Designing a minibinder against a DUF3630 family protein

The target is a DUF3630 family protein from Bacteroidales, or possibly one domain of it.

Target sequence: MSWSIILIKTPLNDESDLSDVDETLPITDRNAFVDWMQNTFIISDDNLSDSEMTLQLDNECGVEISWDDNESIENIHLCFHGGENEETILHFVKQLCSYWSCRAIDVEASEFMLL

Starting binder, 68 residues: NASSAFIELLAGKIMPLLNLAQKVPDEDIKREFTANAFGSVKYIKEGKAEEAKRFLDEKIREVREVLQ

Predicted structure:
Amino acid sequence: MSWSIILIKTPLNDESDLSDVDETLPITDRNAFVDWMQNTFIISDDNLSDSEMTLQLDNECGVEISWDDNESIENIHLCFHGGENEETILHFVKQLCSYWSCRAIDVEASEFMLL
Amino acid sequence: NASSAFIELLAGKIMPLLNLAQKVPDEDIKREFTANAFGSVKYIKEGKAEEAKRFLDEKIREVREVLQ
């Protein structure tokens, strides 16, 4: 069981539906993202690479996080697996989107998440 | 189904088009291709996955011409 979410950044105050988006912005630098993730969550070096990290959100829910192998991150892909605690997943996504000022695409629903 | 088609087109066409569009220096042209990438979602939600695929393929070709 997996749930795929993509984070993108649109201009400040852009409330467009997904199909009406016409501009995206860089989310952050790779190093800034990795540093913030390592300072905010417990992530061992064994679960971190140049373009990917994996962490456990609770006893049953894990997430694989990936981005393009670039210094500037334009989109972040999240793949949640294991447990089906929607509240844990939504809380995690909201935390990332709030800190990085981005919006989350629910890939299966083909629309932005309501956070 | 629509969500399966979106998953396949997202990784294979929509995101690649978006990444190419972000390289366009002219802001109006960049916004047009960005809008094309996300606008294809309308086709997918209407069950028109093959139309979305053809549309995205055309826009990817066009943006590559702009970038050369």

The site on the target combines hydrophobic residues, including Ile6, Ile8, Leu18, Val21 and Val107, with acidic ones such as Asp22, Glu23, Asp68, Glu74 and Glu111. The binder meets it mainly through helices 1 and 2. All structures and binding effects described here are computed predictions, and none has been measured.

Each variant is made from the best design so far, called the baseline, and compared with it. Mutations carry forward only when they improve on that baseline.

1. Problem: Does S3H compromise binding relative to the starting design? Solution: No, it is predicted to match it. In a binder loop, Ser3 rests against target Glu108, while histidine hydrogen-bonds to that residue's backbone. One contact seems to substitute for the other, and the baseline stays.

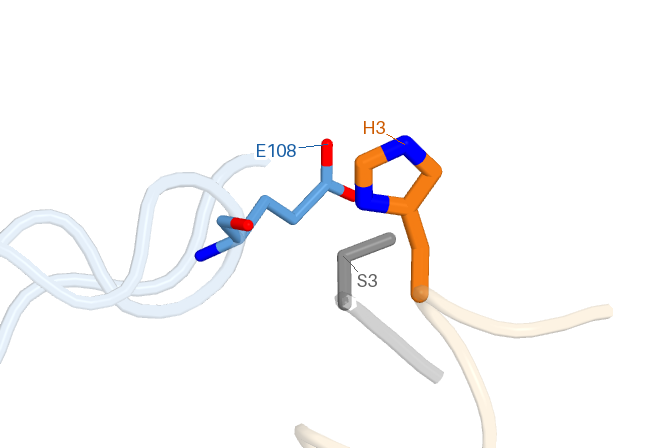
S3H beside target Glu108, with the old side chain gray, the new one orange and target residues blue. Throughout, dashed lines are the polar contacts of just the one model drawn; some don't hold up in repeat predictions, and the text doesn't count them.

2. Problem: How does N19R affect recognition of the target? Solution: Predicted recognition looks essentially the same. Asn19 on helix 1 only grazes target Asp68 and Asn75. Arginine lies against Asp68 and forms a salt bridge, but the cost of ordering and desolvating a long, charged side chain may cancel the attraction.

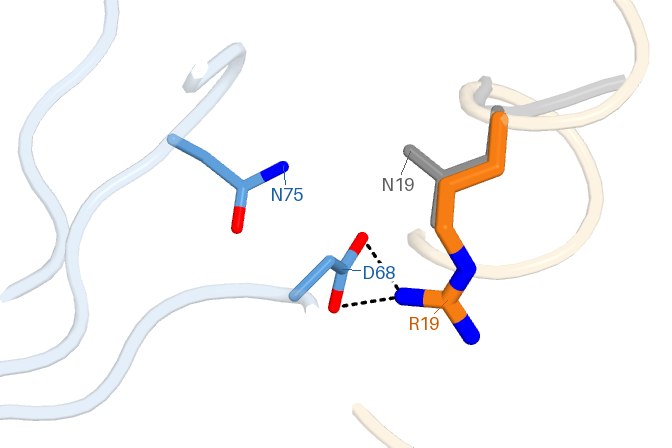
N19R with target Asp68 and Asn75.

3. Problem: Is the binder worse than the baseline after F6V+V41Y? Solution: Yes, it is predicted to bind worse. Phe6 on helix 1 touches target Val107 and Ser110, whereas valine finds no lasting contact. On helix 2, Tyr41 keeps Val41's contact with target Leu18 and adds Ile105, Val107 and Ser110. The pose shifts, and binder Gln22 and Lys45 lose hydrogen bonds. Neither mutation can be blamed separately.

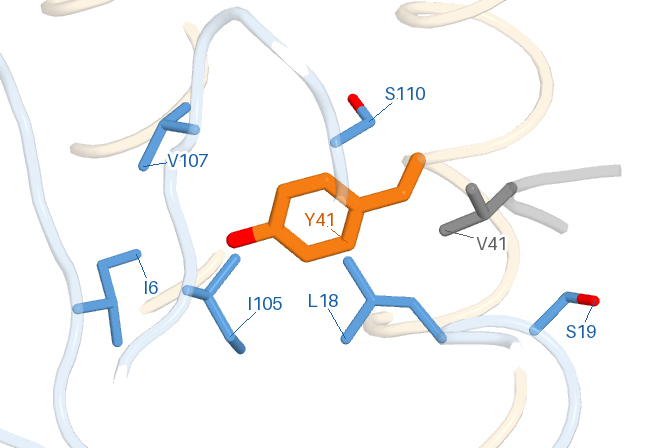
V41Y among target Leu18, Ile105, Val107 and Ser110.

4. Problem: Would F38I be a gain or a loss for binding? Solution: A large predicted loss. Phe38 on helix 2 nestles among target Ile8, Leu18, Val21 and Thr24, and with isoleucine the binder cannot be placed reliably. Hydrophobicity alone seems insufficient: a shorter, branched side chain probably cannot fill the ring's space.

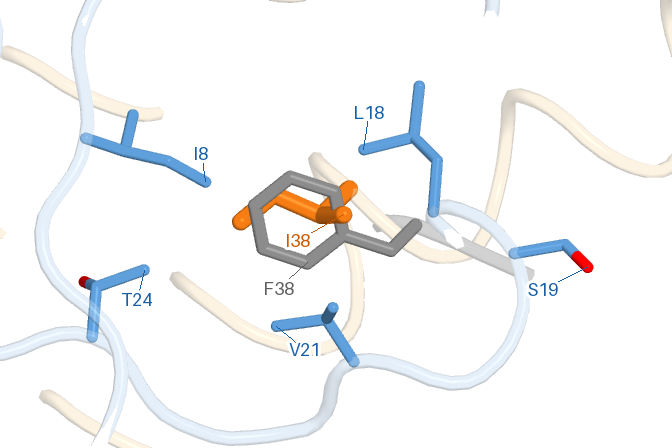
F38I with target Ile8, Leu18, Val21 and Thr24.

5. Problem: If Q22N+R31N went into the binder, would the complex be more or less stable? Solution: Much less stable, by prediction. On helix 1, Asn22 keeps Gln22's contact with target Glu74 but trades a hydrogen bond to Thr24 for one to the Ser72 backbone. On helix 2, Asn31 touches target Glu23 without Arg31's salt bridges to Asp22 and Glu23. Lost charge pairing is a plausible cause, though the mutations are not separated.

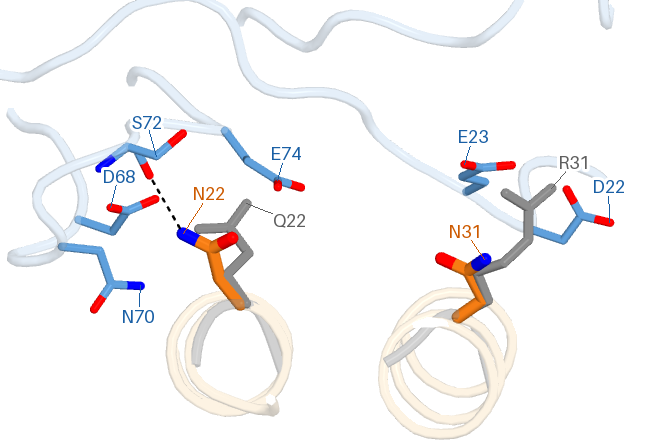
Q22N+R31N near target Asp22, Glu23, Ser72 and Glu74, with the old binder laid onto the new pose.

6. Problem: What consequence would you predict for target engagement from N19K? Solution: Probably no change in modelled engagement. Binder Asn19 only brushes target Asp68 and Asn75, and lysine makes no persistent contact, so little appears to be lost or gained.

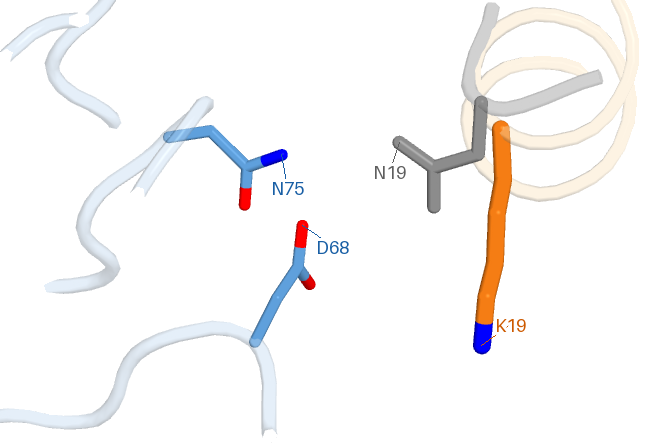
N19K with target Asp68 and Asn75.

7. Problem: Does A35S+F38M compromise binding relative to the baseline? Solution: Yes, predicted binding suffers severely. On helix 2, Ala35 sits against target Asp22 and Phe38 fills the patch around target Leu18, but the variant has no dependable bound arrangement. Flexible methionine may be a poor substitute for the ring, although serine could also contribute.

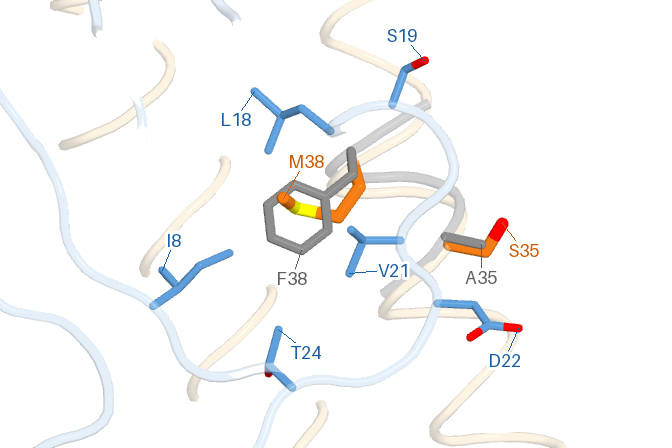
A35S+F38M with target Ile8, Leu18, Val21 and Asp22.

8. Problem: What does M15V do to recognition of the target? Solution: Predicted recognition suffers. Met15 on helix 1 lies against target Asn75, which valine scarcely reaches. The position seems to need length, and valine's branching near the backbone also tends to suit helices less well.

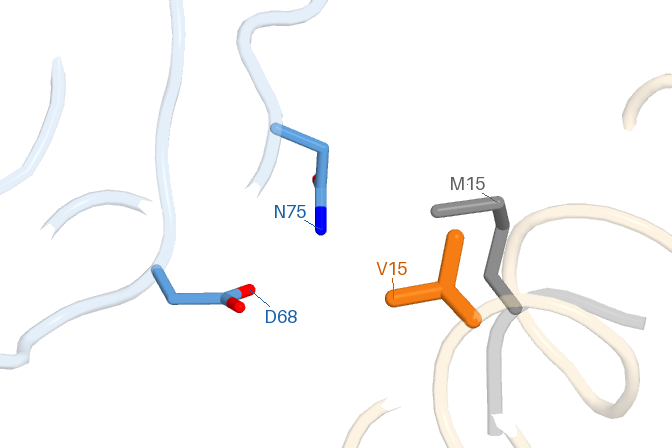
M15V near target Asp68 and Asn75.

9. Problem: Is the binder worse than the baseline after R31E? Solution: Yes, it is expected to bind far worse. Binder Arg31 forms salt bridges with target Asp22 and Glu23. Glutamate removes both and puts a negative charge near Glu23, probably turning attraction to this acidic loop into repulsion.

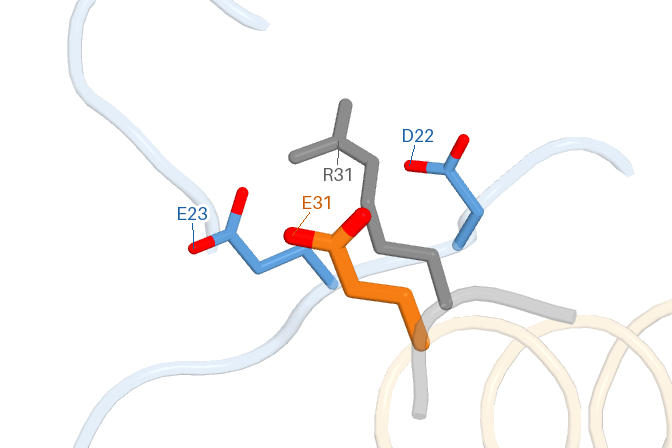
R31E facing target Asp22 and Glu23.

10. Problem: Would T34H+F38W be a gain or a loss for binding? Solution: A large computed loss. On helix 2, Thr34 meets target Asp22 and Glu23, one turn from Phe38 in its hydrophobic patch. With both enlarged, no trustworthy pose emerges. Crowding is plausible, but either mutation could be responsible.

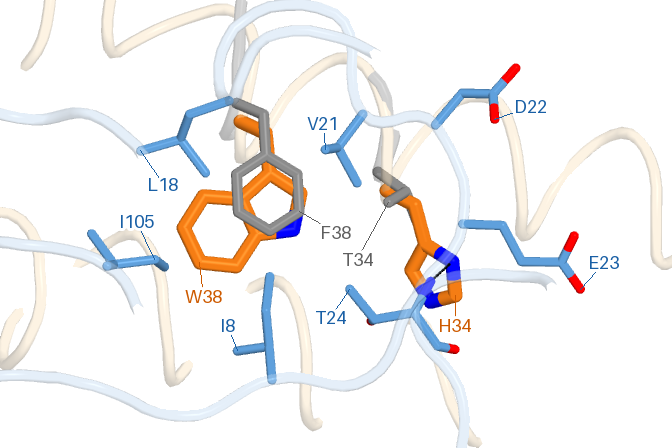
T34H+F38W with target Ile8, Leu18, Asp22 and Glu23.

11. Problem: With Q22R in the binder, would the complex be more or less stable? Solution: About equally stable in the model. Arginine keeps the contact with target Glu74 and exchanges glutamine's hydrogen bond to Thr24 for a salt bridge with Asp68. The trade appears even, so the baseline is unchanged.

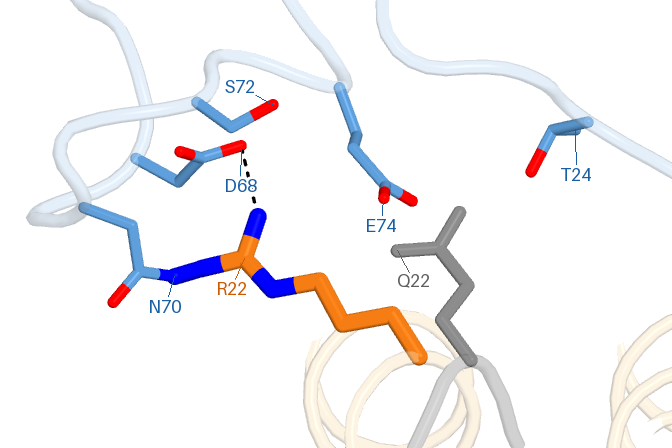
Q22R among target Thr24, Asp68 and Glu74.

12. Problem: What would you expect F38Y to do to target engagement? Solution: Probably weaken it, according to the prediction. Tyrosine touches target Ile8, Leu18, Val21 and Thr24 just as phenylalanine does, so those contacts do not explain the decline. The added hydroxyl may be costly to bury in mostly nonpolar surroundings.

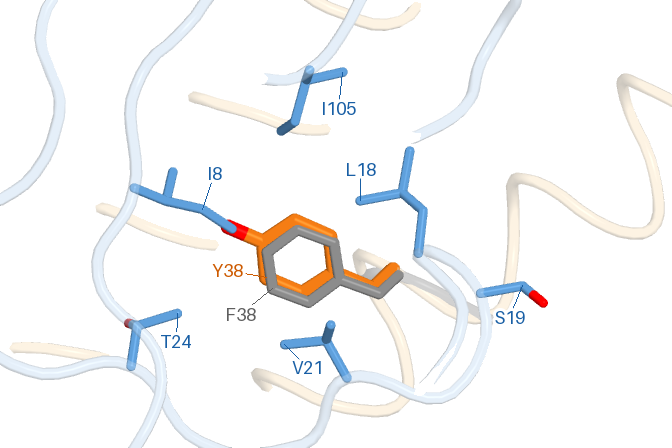
F38Y with target Ile8, Leu18, Val21 and Thr24.

13. Problem: Does K42L compromise binding relative to the baseline? Solution: Yes, it is predicted to. On helix 2, leucine preserves Lys42's contact with target Ser19 but loses its salt bridge to Asp20. Binder Arg31 also loses its bridge to target Asp22, suggesting poorer charge pairing along this acidic stretch.

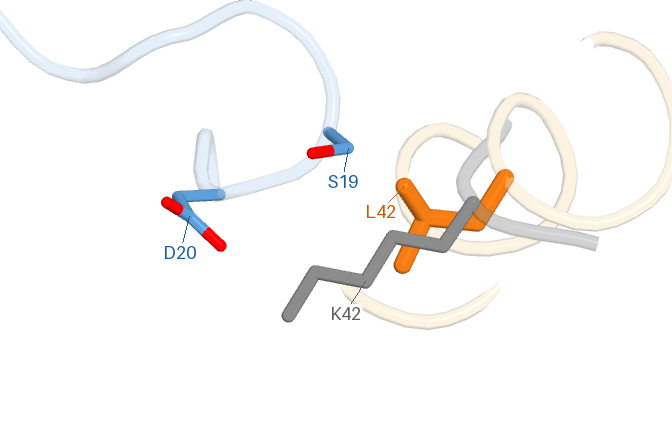
K42L beside target Ser19 and Asp20.

14. Problem: How does V41F affect recognition of the target? Solution: Predicted recognition improves greatly. Binder Val41 reaches only target Leu18, while phenylalanine adds Ile105, Val107 and Ser110, and its backbone hydrogen-bonds to Ser110. The pose shifts: binder Ala11 meets target His77 and Val107 as binder Ser3 and Phe6 lose contacts. Fuller hydrophobic coverage probably helps. Tyrosine reaches the same residues in variant 3, so its hydroxyl or the accompanying F6V may explain the difference. V41F joins the baseline.

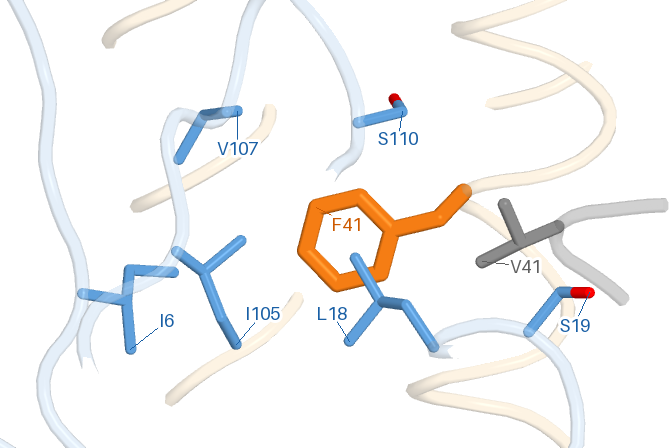
V41F among target Leu18, Ile105, Val107 and Ser110.

15. Problem: Is the binder worse than this new baseline after Q22R+A35G? Solution: No, it is predicted to bind better. Where Gln22 simply touches target Glu74, arginine adds salt bridges to Asp68 and Glu74 and a hydrogen bond to the Ser72 backbone. Gly35 gives up alanine's packing against target Asp22 and only skims the surface. Q22R alone is neutral on the earlier baseline, so the gain may depend on glycine or the shifted pose. Both mutations carry forward.

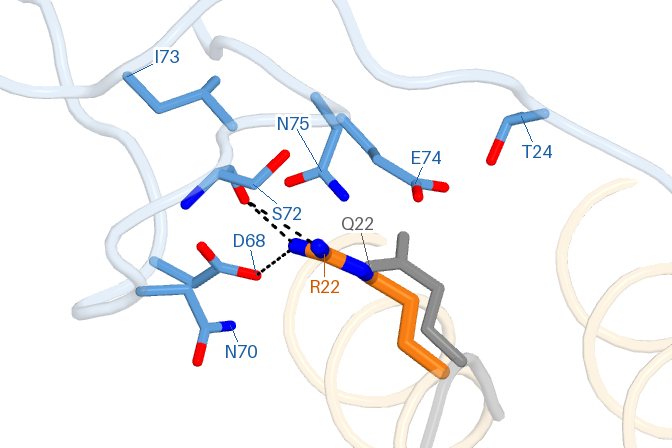
Q22R with target Asp68, Ser72 and Glu74.

16. Problem: Would F38A be a gain or a loss for binding? Solution: A large predicted loss. Binder Phe38 now contacts target Ile105 as well as Ile8, Leu18, Val21 and Thr24. Alanine's methyl group presumably leaves that space empty, and the model finds no convincing placement for the binder.

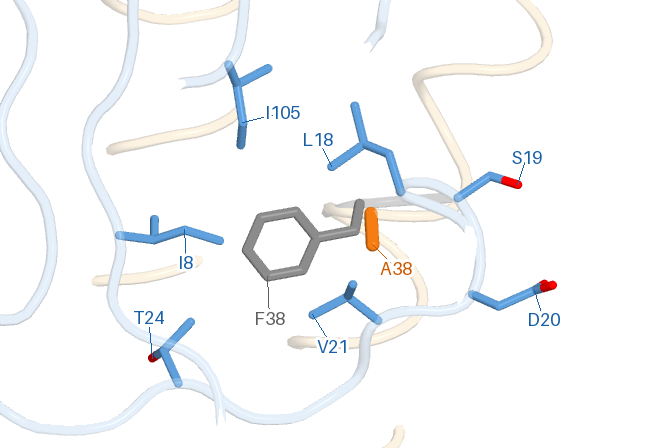
F38A near target Ile8, Leu18, Val21 and Ile105, with the variant laid onto the earlier design's pose.

17. Problem: If G35I+I44L went into the binder, would the complex be more or less stable? Solution: Far less stable, as modelled. Ile35 presses against target Asp22, which glycine only skims, while position 44 on helix 2 stays marginal near target Val107 and Ser110. Binder Arg31 loses its salt bridge to target Glu23. Bulk at 35 may disturb that pairing, though I44L cannot be excluded.

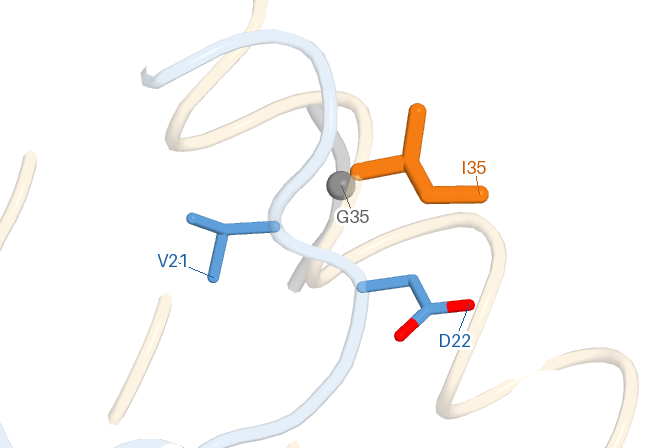
G35I beside target Val21 and Asp22.

18. Problem: What consequence would you predict for target engagement from P16E? Solution: Probably stronger engagement, by computation. Neither proline nor glutamate at this helix 1 position holds a contact with the target, so direct contacts offer no explanation. Removing proline may regularize the helix. Elsewhere, binder Ser4 gains a backbone hydrogen bond to target Ser2, and binder Lys45 loses one to target Ser110. P16E is kept.

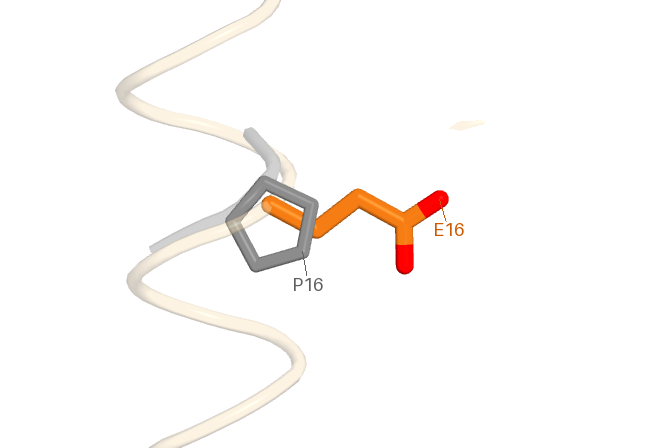
P16E, with no target residue close enough to be drawn.

The best design carries P16E+Q22R+A35G+V41F. It is predicted to bind far better than the start, and its interface is modelled with confidence.

Final sequence: NASSAFIELLAGKIMELLNLARKVPDEDIKREFTGNAFGSFKYIKEGKAEEAKRFLDEKIREVREVLQ

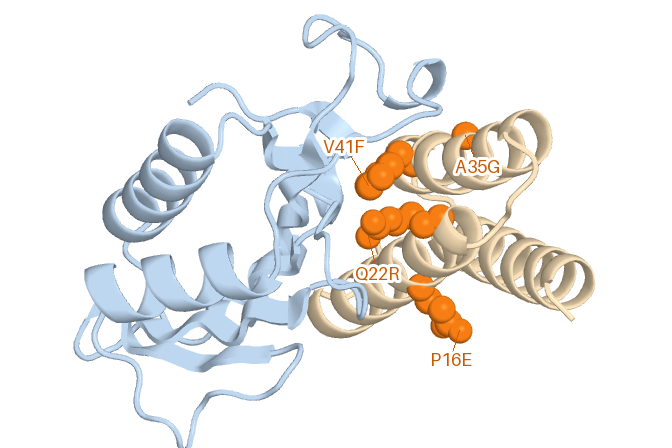
The final complex, with the target pale blue, the binder pale orange and side chains that differ from the start as orange spheres.

The predictions favor an aromatic center on binder helix 2: Phe38 against target Ile8, Leu18, Val21, Thr24 and Ile105, and Phe41 against Leu18, Ile105, Val107 and Ser110. Around it, they favor positive side chains facing acidic ones, above all binder Arg31 with target Asp22 and Glu23. The best design also pairs binder Arg22 with target Asp68 and Glu74, and binder Lys45 with target Glu111. Binder Lys42 appears useful in the starting pose. Helix 1 does better with methionine than valine at 15, and with glutamate than proline at 16.

The predictions argue against replacing binder Phe38, even with tyrosine, against a negative charge at 31 and, less certainly, against bulk at 35. They also caution that a new polar contact, as at binder positions 3 and 19, need not bring any gain.